The target is a nuclear transport factor 2 family protein from Jiangella.

Target sequence: MSVARRATAVAAMLLLAACGGGGGSDPESPSPSPPLTTEPALTAPPSLTPEEQAEADIQATFEQLIAAWDDFKANASDFVDDAAADPAWNFALVESELRMLDEAQIEFLNSTNAFINSEVEQVGRTLIAAFDVHDVTFDQDRSARAHGNACLDLRGLSFVAYDGSPAELPAEPSSYQRWTLEVTFIPNREGWFLTKAAVEVTGACP

Starting minibinder: MKFSESFIESIKYFKVSMDPETLEELYEILNGAEDKTFDEIAEEIYEFAKKNGLNPFLAKLILYLIKNQ

Predicted complex (target, then binder):
Amino acid sequence: MSVARRATAVAAMLLLAACGGGGGSDPESPSPSPPLTTEPALTAPPSLTPEEQAEADIQATFEQLIAAWDDFKANASDFVDDAAADPAWNFALVESELRMLDEAQIEFLNSTNAFINSEVEQVGRTLIAAFDVHDVTFDQDRSARAHGNACLDLRGLSFVAYDGSPAELPAEPSSYQRWTLEVTFIPNREGWFLTKAAVEVTGACP
Amino acid sequence: MKFSESFIESIKYFKVSMDPETLEELYEILNGAEDKTFDEIAEEIYEFAKKNGLNPFLAKLILYLIKNQ
């Protein structure tokens, strides 16, 4: 809510400074601009640097992606309906607007398909145990790039068949995943997008 | 329906979900889609999935990409 509150405060609170009472005792200034001489009355938290804001936005984007993935896996049987194609378009992944592009997007879609083929539903939610962003680069066209690292803790997850019975997975027990991310800010889409993700199963988060 | 070069190039990443011959068939469908509507392409993609023993869900994912390219 702090991001929404800050955005609302910026958009809704144009502080009207007192009109600049420029006296006309010298040759007239051609500018009719009222000098808005006000002391900023900032009671809000300190502004983030551009890099700190990018990190916060990237983390929020990643958190939303993982939550959408958990929601999909918890409700996977809803997506196996072979009715008209249109119902499938409205599953949570489409409606949540995937912020993924290029290789990452299709690899993510491949993973959703592999999960559907397993004919199970997830119980529990993924924990993001660690997340950091580094190497933020701002480009001249107002785009930006960054790298990220995440560690996901999957140990709280279990799986059930569509009839609710416990599912036996052929893979190793749930553990940790280390994600190495590349992200790009796309100005005309007003957001950060995951362009690459490398995922490794690991025995621990840092 | 026309597809950008970047969209067509991205289709190669479906190689995880289908063998090379099946992926080549998908390219042929997309390259032959110039004068087809989305509904006509959708029917071909569902038939493609059925023919190749692929989950209909994968067909839906491909159509999502097509609609949003």

All the structures and binding outcomes here were computed from models of the two proteins together, and none was measured.

## Round 1: L61A

The predicted outcome for L61A, compared with the starting design, was a gain. In the binder's fourth helix, leucine had lain against target L109 and N113, whereas alanine kept only L109. Elsewhere, binder V16 reached target N110, binder Y64 hydrogen-bonded to target E95, and binder F57 left target F72 and F79. The smaller side chain may have let the helix settle differently. This variant became the current lead.

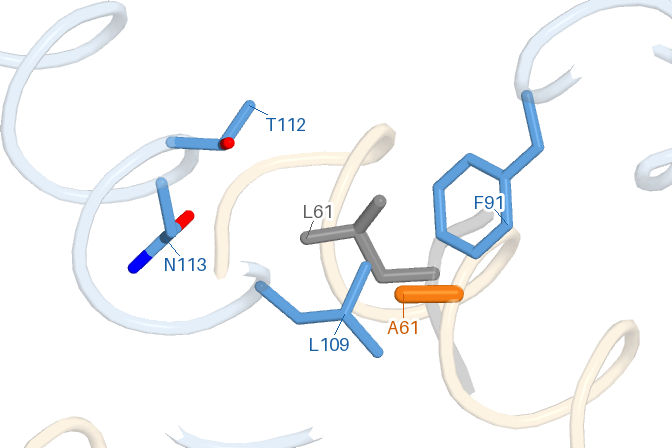
L61A near target L109 and N113, with the old side chain gray, the new one orange and target residues blue. Dashes in these pictures mark polar contacts in a single prediction; the description keeps to bonds found in a majority of the models.

## Round 2: F57I/K60R/A61E/K67R

F57I/K60R/A61E/K67R made the predicted hold on the target far looser. The variant could not be placed reliably. In the lead, binder F57 had nestled among target F91, L109, T112, N113 and I116, and binder K60 had formed a salt bridge with target D82. Losing the ring or putting a charge beside target L109 could each have hurt, but the swaps were not separated.

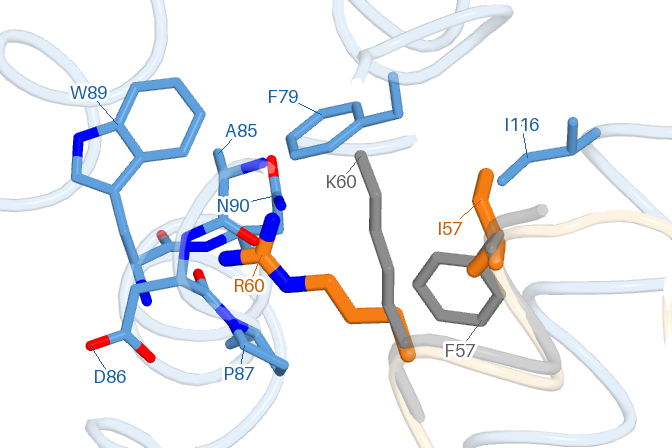
F57I/K60R laid onto the earlier pose, near target F79, W89 and I116.

## Round 3: V16R

Modelled engagement by the V16R variant waned sharply. Valine, in the binder's first helix, had rested against target N110. With arginine no trustworthy arrangement emerged, and that one lost contact hardly explained so large a drop.

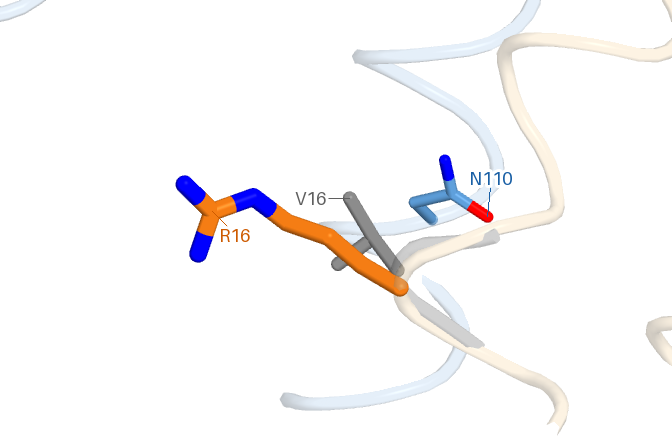
V16R laid onto the earlier pose, beside target N110.

## Round 4: F57Q

Modelling F57Q suggested much poorer binding. No dependable complex formed once the ring beside target F91, L109 and I116 was gone. This swap stood alone, and I infer that a flexible amide substituted badly for a flat ring in that largely hydrophobic patch.

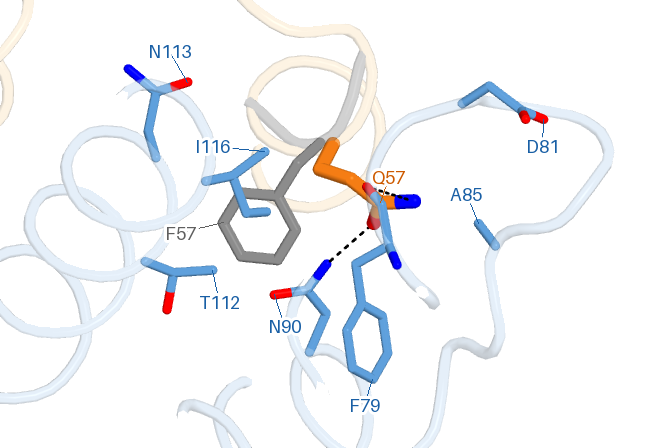
F57Q with target F79, T112, N113 and I116.

## Round 5: Y13L/P56K

With Y13L/P56K, predicted binding improved. Leucine in the first helix gave up tyrosine's hydrogen bond to target E103 but kept the packing against target E103 and I106 and the backbone bond to target N110. In the fourth helix, lysine formed a salt bridge with target D82, where proline had made no lasting contact. Either swap could have been responsible, and both entered the lead.

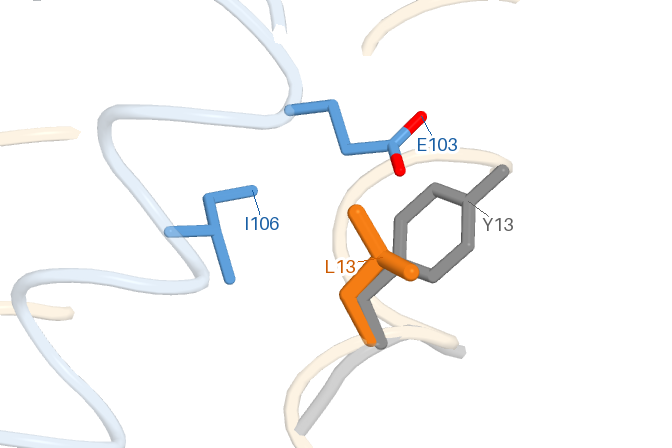
Y13L beside target E103 and I106, with the old binder laid onto the new pose.

## Round 6: A61S

Against the current lead, A61S came out as a predicted loss. Serine touched target L109 just as alanine had, so the contacts offered no explanation. A hydroxyl may simply be less comfortable than a methyl against leucine.

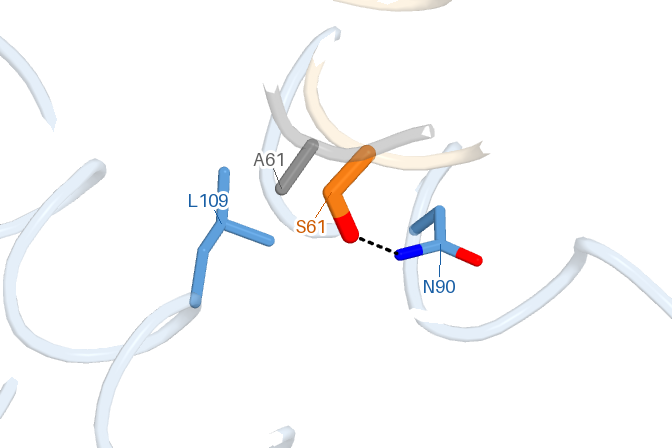
A61S near target N90 and L109.

## Round 7: V16R/Y27I/L65V/Q69R

V16R/Y27I/L65V/Q69R tightened the predicted hold. Binder V16 had by now only grazed target R6 and N110, whereas arginine lay along N110, formed a salt bridge with target E107 and hydrogen-bonded to target S111. Binder V65 kept target I106 but lost leucine's contacts with Q105 and L109, and binder positions 27 and 69 stayed off the interface.

All four swaps were carried forward. The salt bridge is a tempting explanation, but V16R alone had fared very badly in round 3, so its effect apparently depended on the rest of the binder.

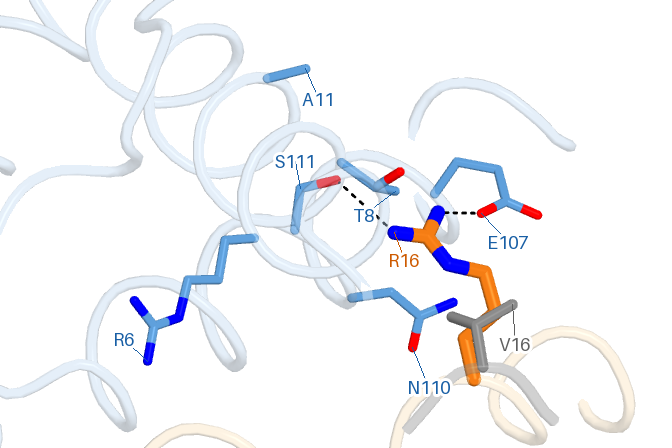
V16R with target E107, N110 and S111.

## Round 8: Y46F

Computed engagement by the Y46F variant was essentially unchanged. Neither ring at this third-helix position made steady contact with the target, so the hydroxyl presumably had little to offer. The lead kept its tyrosine.

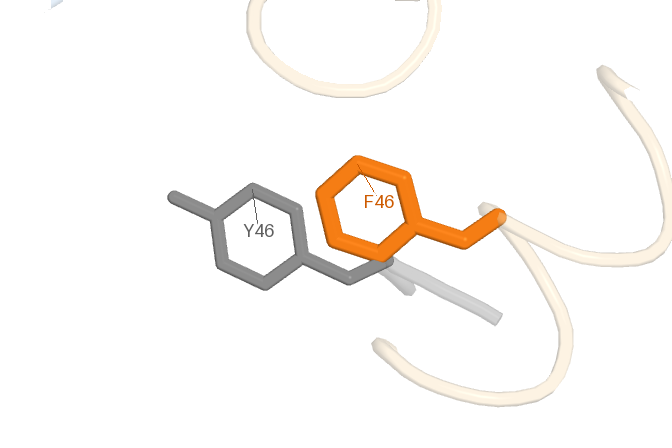
Y46F, with no target residue close enough to be drawn.

## Round 9: R16M/L58F/Y64F

The calculation for R16M/L58F/Y64F pointed to far poorer binding. The binder found no convincing position. Methionine could not reproduce arginine's salt bridge to target E107, while the other swaps altered the binder residues facing target N113 and Q105. No single swap could be blamed.

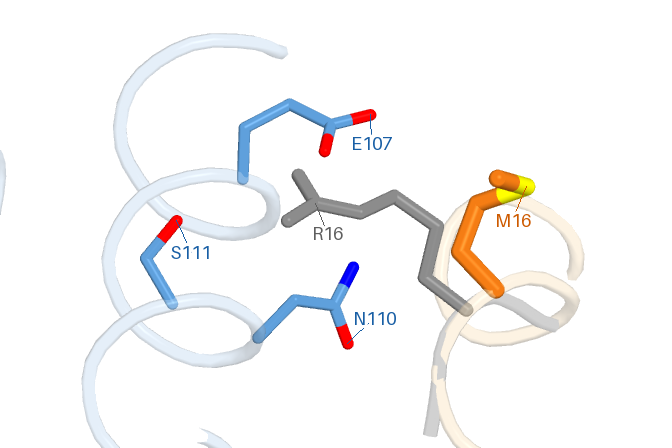
R16M laid onto the earlier pose, near target E107, N110 and S111.

## Round 10: S10Q/R16K/V65L

With S10Q/R16K/V65L, predicted binding held about steady. Binder K16 preserved the salt bridge to target E107, though not the hydrogen bond to S111. Binder Q10 only brushed target D102 and I106, and binder L65 regained target Q105 and L109. Lysine seemed an adequate stand-in for arginine in this company, but the lead stayed as it was.

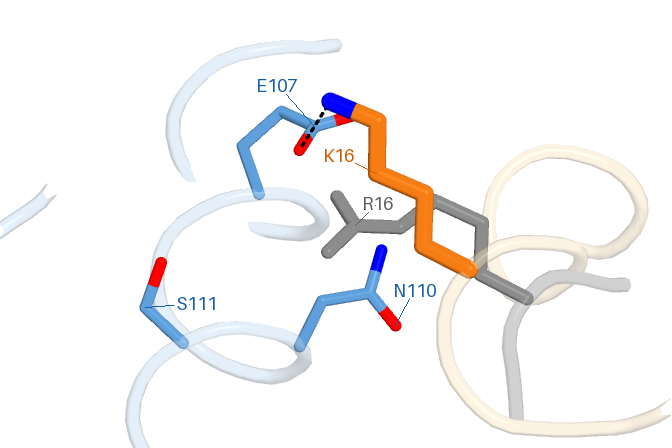
R16K with target E107, N110 and S111.

## Round 11: L13F/F57Y/Y64F

The modelled outcome for L13F/F57Y/Y64F was a loss relative to the lead. Binder F13 and F64 kept their predecessors' contacts. Binder Y57 hydrogen-bonded to target T112 and reached F72, F79 and P87, but left W89 and L109. Those new contacts did not make the combination favorable, and the source of the loss was unclear.

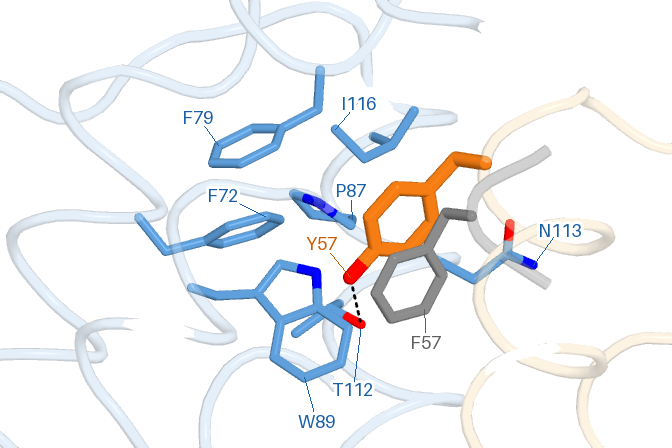
F57Y among target F72, F79, W89 and T112.

## Round 12: R16N/K56H/F57V/Y64L

R16N/K56H/F57V/Y64L greatly loosened the predicted hold. Binder N16 and H56 lost the salt bridges to target E107 and D82, respectively, and binder V57 retained only I116 from the ring's broad patch on the target. Binder L64 moved to target F91 and V94, and binder S17 gained a hydrogen bond to target N113, but these apparently could not compensate.

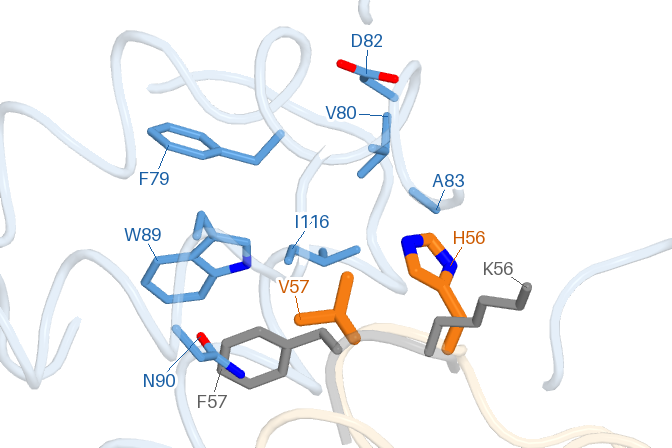
F57V/K56H near target D82, W89 and I116.

## Round 13: L13K/F14M/S17N/K60E

Predicted engagement by the L13K/F14M/S17N/K60E variant fell steeply. Its placement was too uncertain to show new contacts. In the lead, binder L13 and F14 had covered target I106, and binder S17 had hydrogen-bonded to target N110. Disturbing that face of the first helix was a plausible cause, as was bringing glutamate near the target's acidic loop around D82.

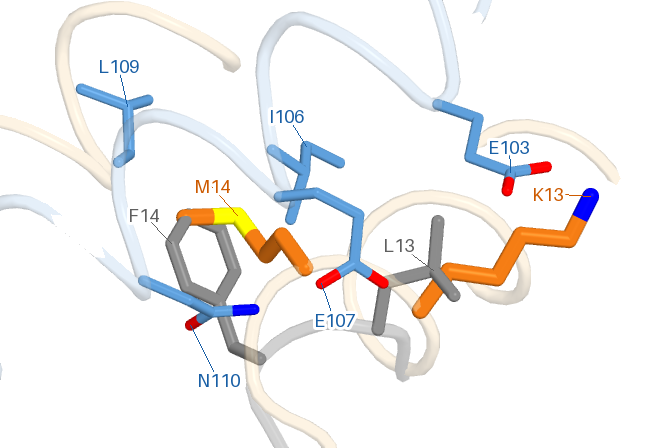
L13K/F14M laid onto the earlier pose, near target E103, I106 and L109.

## Round 14: R16V/F57T/K60R

Modelling suggested much weaker binding for R16V/F57T/K60R. The binder shifted on the target. Its V16 kept target N110 but lost E107 and S111, its T57 traded the ring's packing for a hydrogen bond to the backbone of target F79, and its R60 only skimmed the surface. As in round 12, a salt bridge and the ring had gone together, so their costs could not be separated.

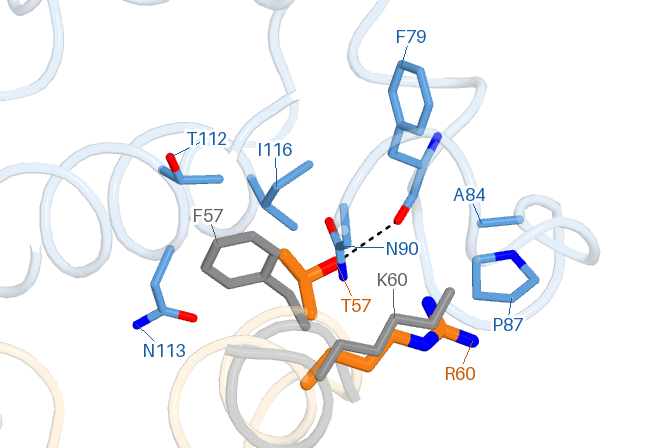
F57T/K60R near target F79, P87, N90 and I116.

## Round 15: L58I

With L58I, predicted binding weakened drastically. Leucine had sat against target N113, and the isoleucine variant gave no credible complex. Since the two are isomers, shape was the likely issue: branching close to the backbone may have disturbed the fourth helix or its fit.

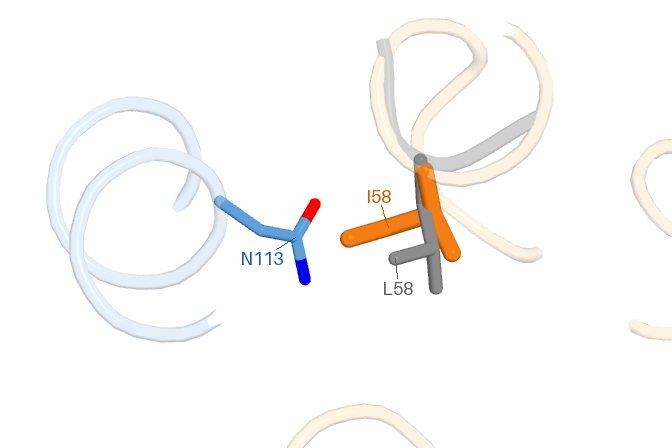
L58I laid onto the earlier pose, beside target N113.

## Round 16: S10H/D19P/F57H

Set against the lead, S10H/D19P/F57H was a predicted gain. Where serine had just grazed target I106, binder H10 lay against D102 and I106 and hydrogen-bonded to Q105. Binder H57 kept target W89, T112 and I116, exchanged L109 and N113 for F72, and hydrogen-bonded to T112. Binder P19, in a loop, stayed clear of the target. Meanwhile, binder L13 lost target E103 and binder R16 lost its bond to target S111.

A compact ring that can hydrogen-bond plausibly suited both partly polar sites, though no swap was tested alone. All three joined the lead.

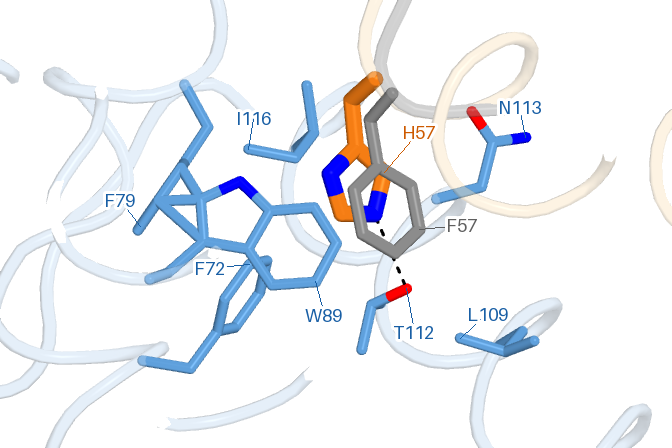
F57H among target F72, W89, T112 and I116.

## Round 17: K60L

K60L loosened the computed hold. Lysine had only brushed target A84 and A85, and leucine made similarly slight contact with N90, but binder H10 lost its hydrogen bond to target Q105. The cost may have been indirect, or may have reflected losing a positive charge near an acidic loop.

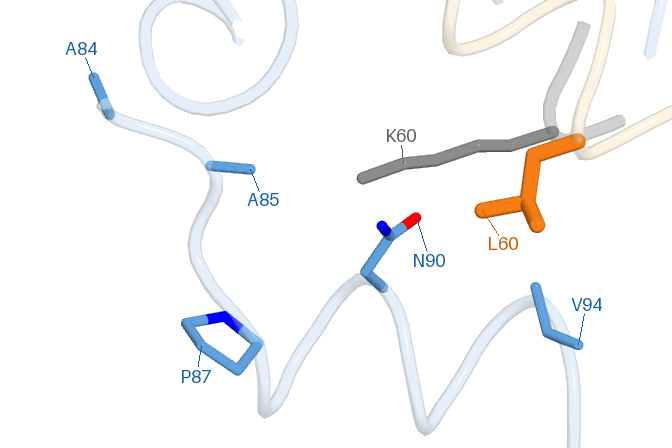
K60L near target A84, A85 and N90.

## Round 18: F14Y/R16E/L58F/A61F

Modelled engagement by the F14Y/R16E/L58F/A61F variant dropped severely. The complex could not be modelled with any assurance. Glutamate put a like charge where arginine had paired with target E107, and the other swaps added bulk facing target I106, L109 and N113. Repulsion and crowding were both possible.

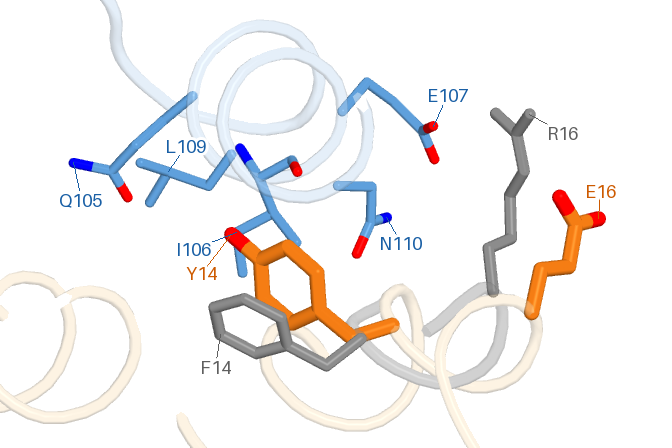
R16E/F14Y laid onto the earlier pose, near target I106, E107 and L109.

## What the target wants

The best design was the lead from round 16, with a confidently modelled interface and far better predicted binding than the start.

Final sequence: MKFSESFIEHIKLFKRSMPPETLEELIEILNGAEDKTFDEIAEEIYEFAKKNGLNKHLAKAILYVIKNR

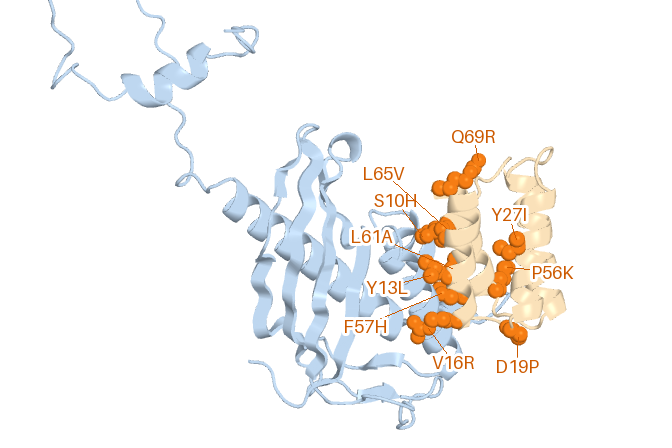
The final complex, with the target pale blue, the binder pale orange and side chains that differ from the start as orange spheres.

The predictions favor the binder's first and fourth helices lying against the target's helical stretch from D102 to I116. In the first helix, that means hydrophobic L13 and F14 over target I106, S17 bonding to target N110, and H10 reaching target Q105. Arginine or lysine at binder position 16 can pair with target E107, although arginine succeeded only alongside other swaps.

In the fourth helix, they favor a ring at 57 against target W89, T112 and I116, with histidine in the best combination and phenylalanine also serving. They also favor leucine at 58 against target N113, a small nonpolar residue at 61 against target L109, and lysines at 56 and 60 near the target's acidic loop. Binder Y64 and V65 complete the face, against target V94 and I106.

The single swaps to avoid are F57Q, L58I, K60L and A61S. Other non-ring residues at 57, bulk or charge at 61, and acidic residues at 16 or 60 also look unfavorable, but appeared only in combinations.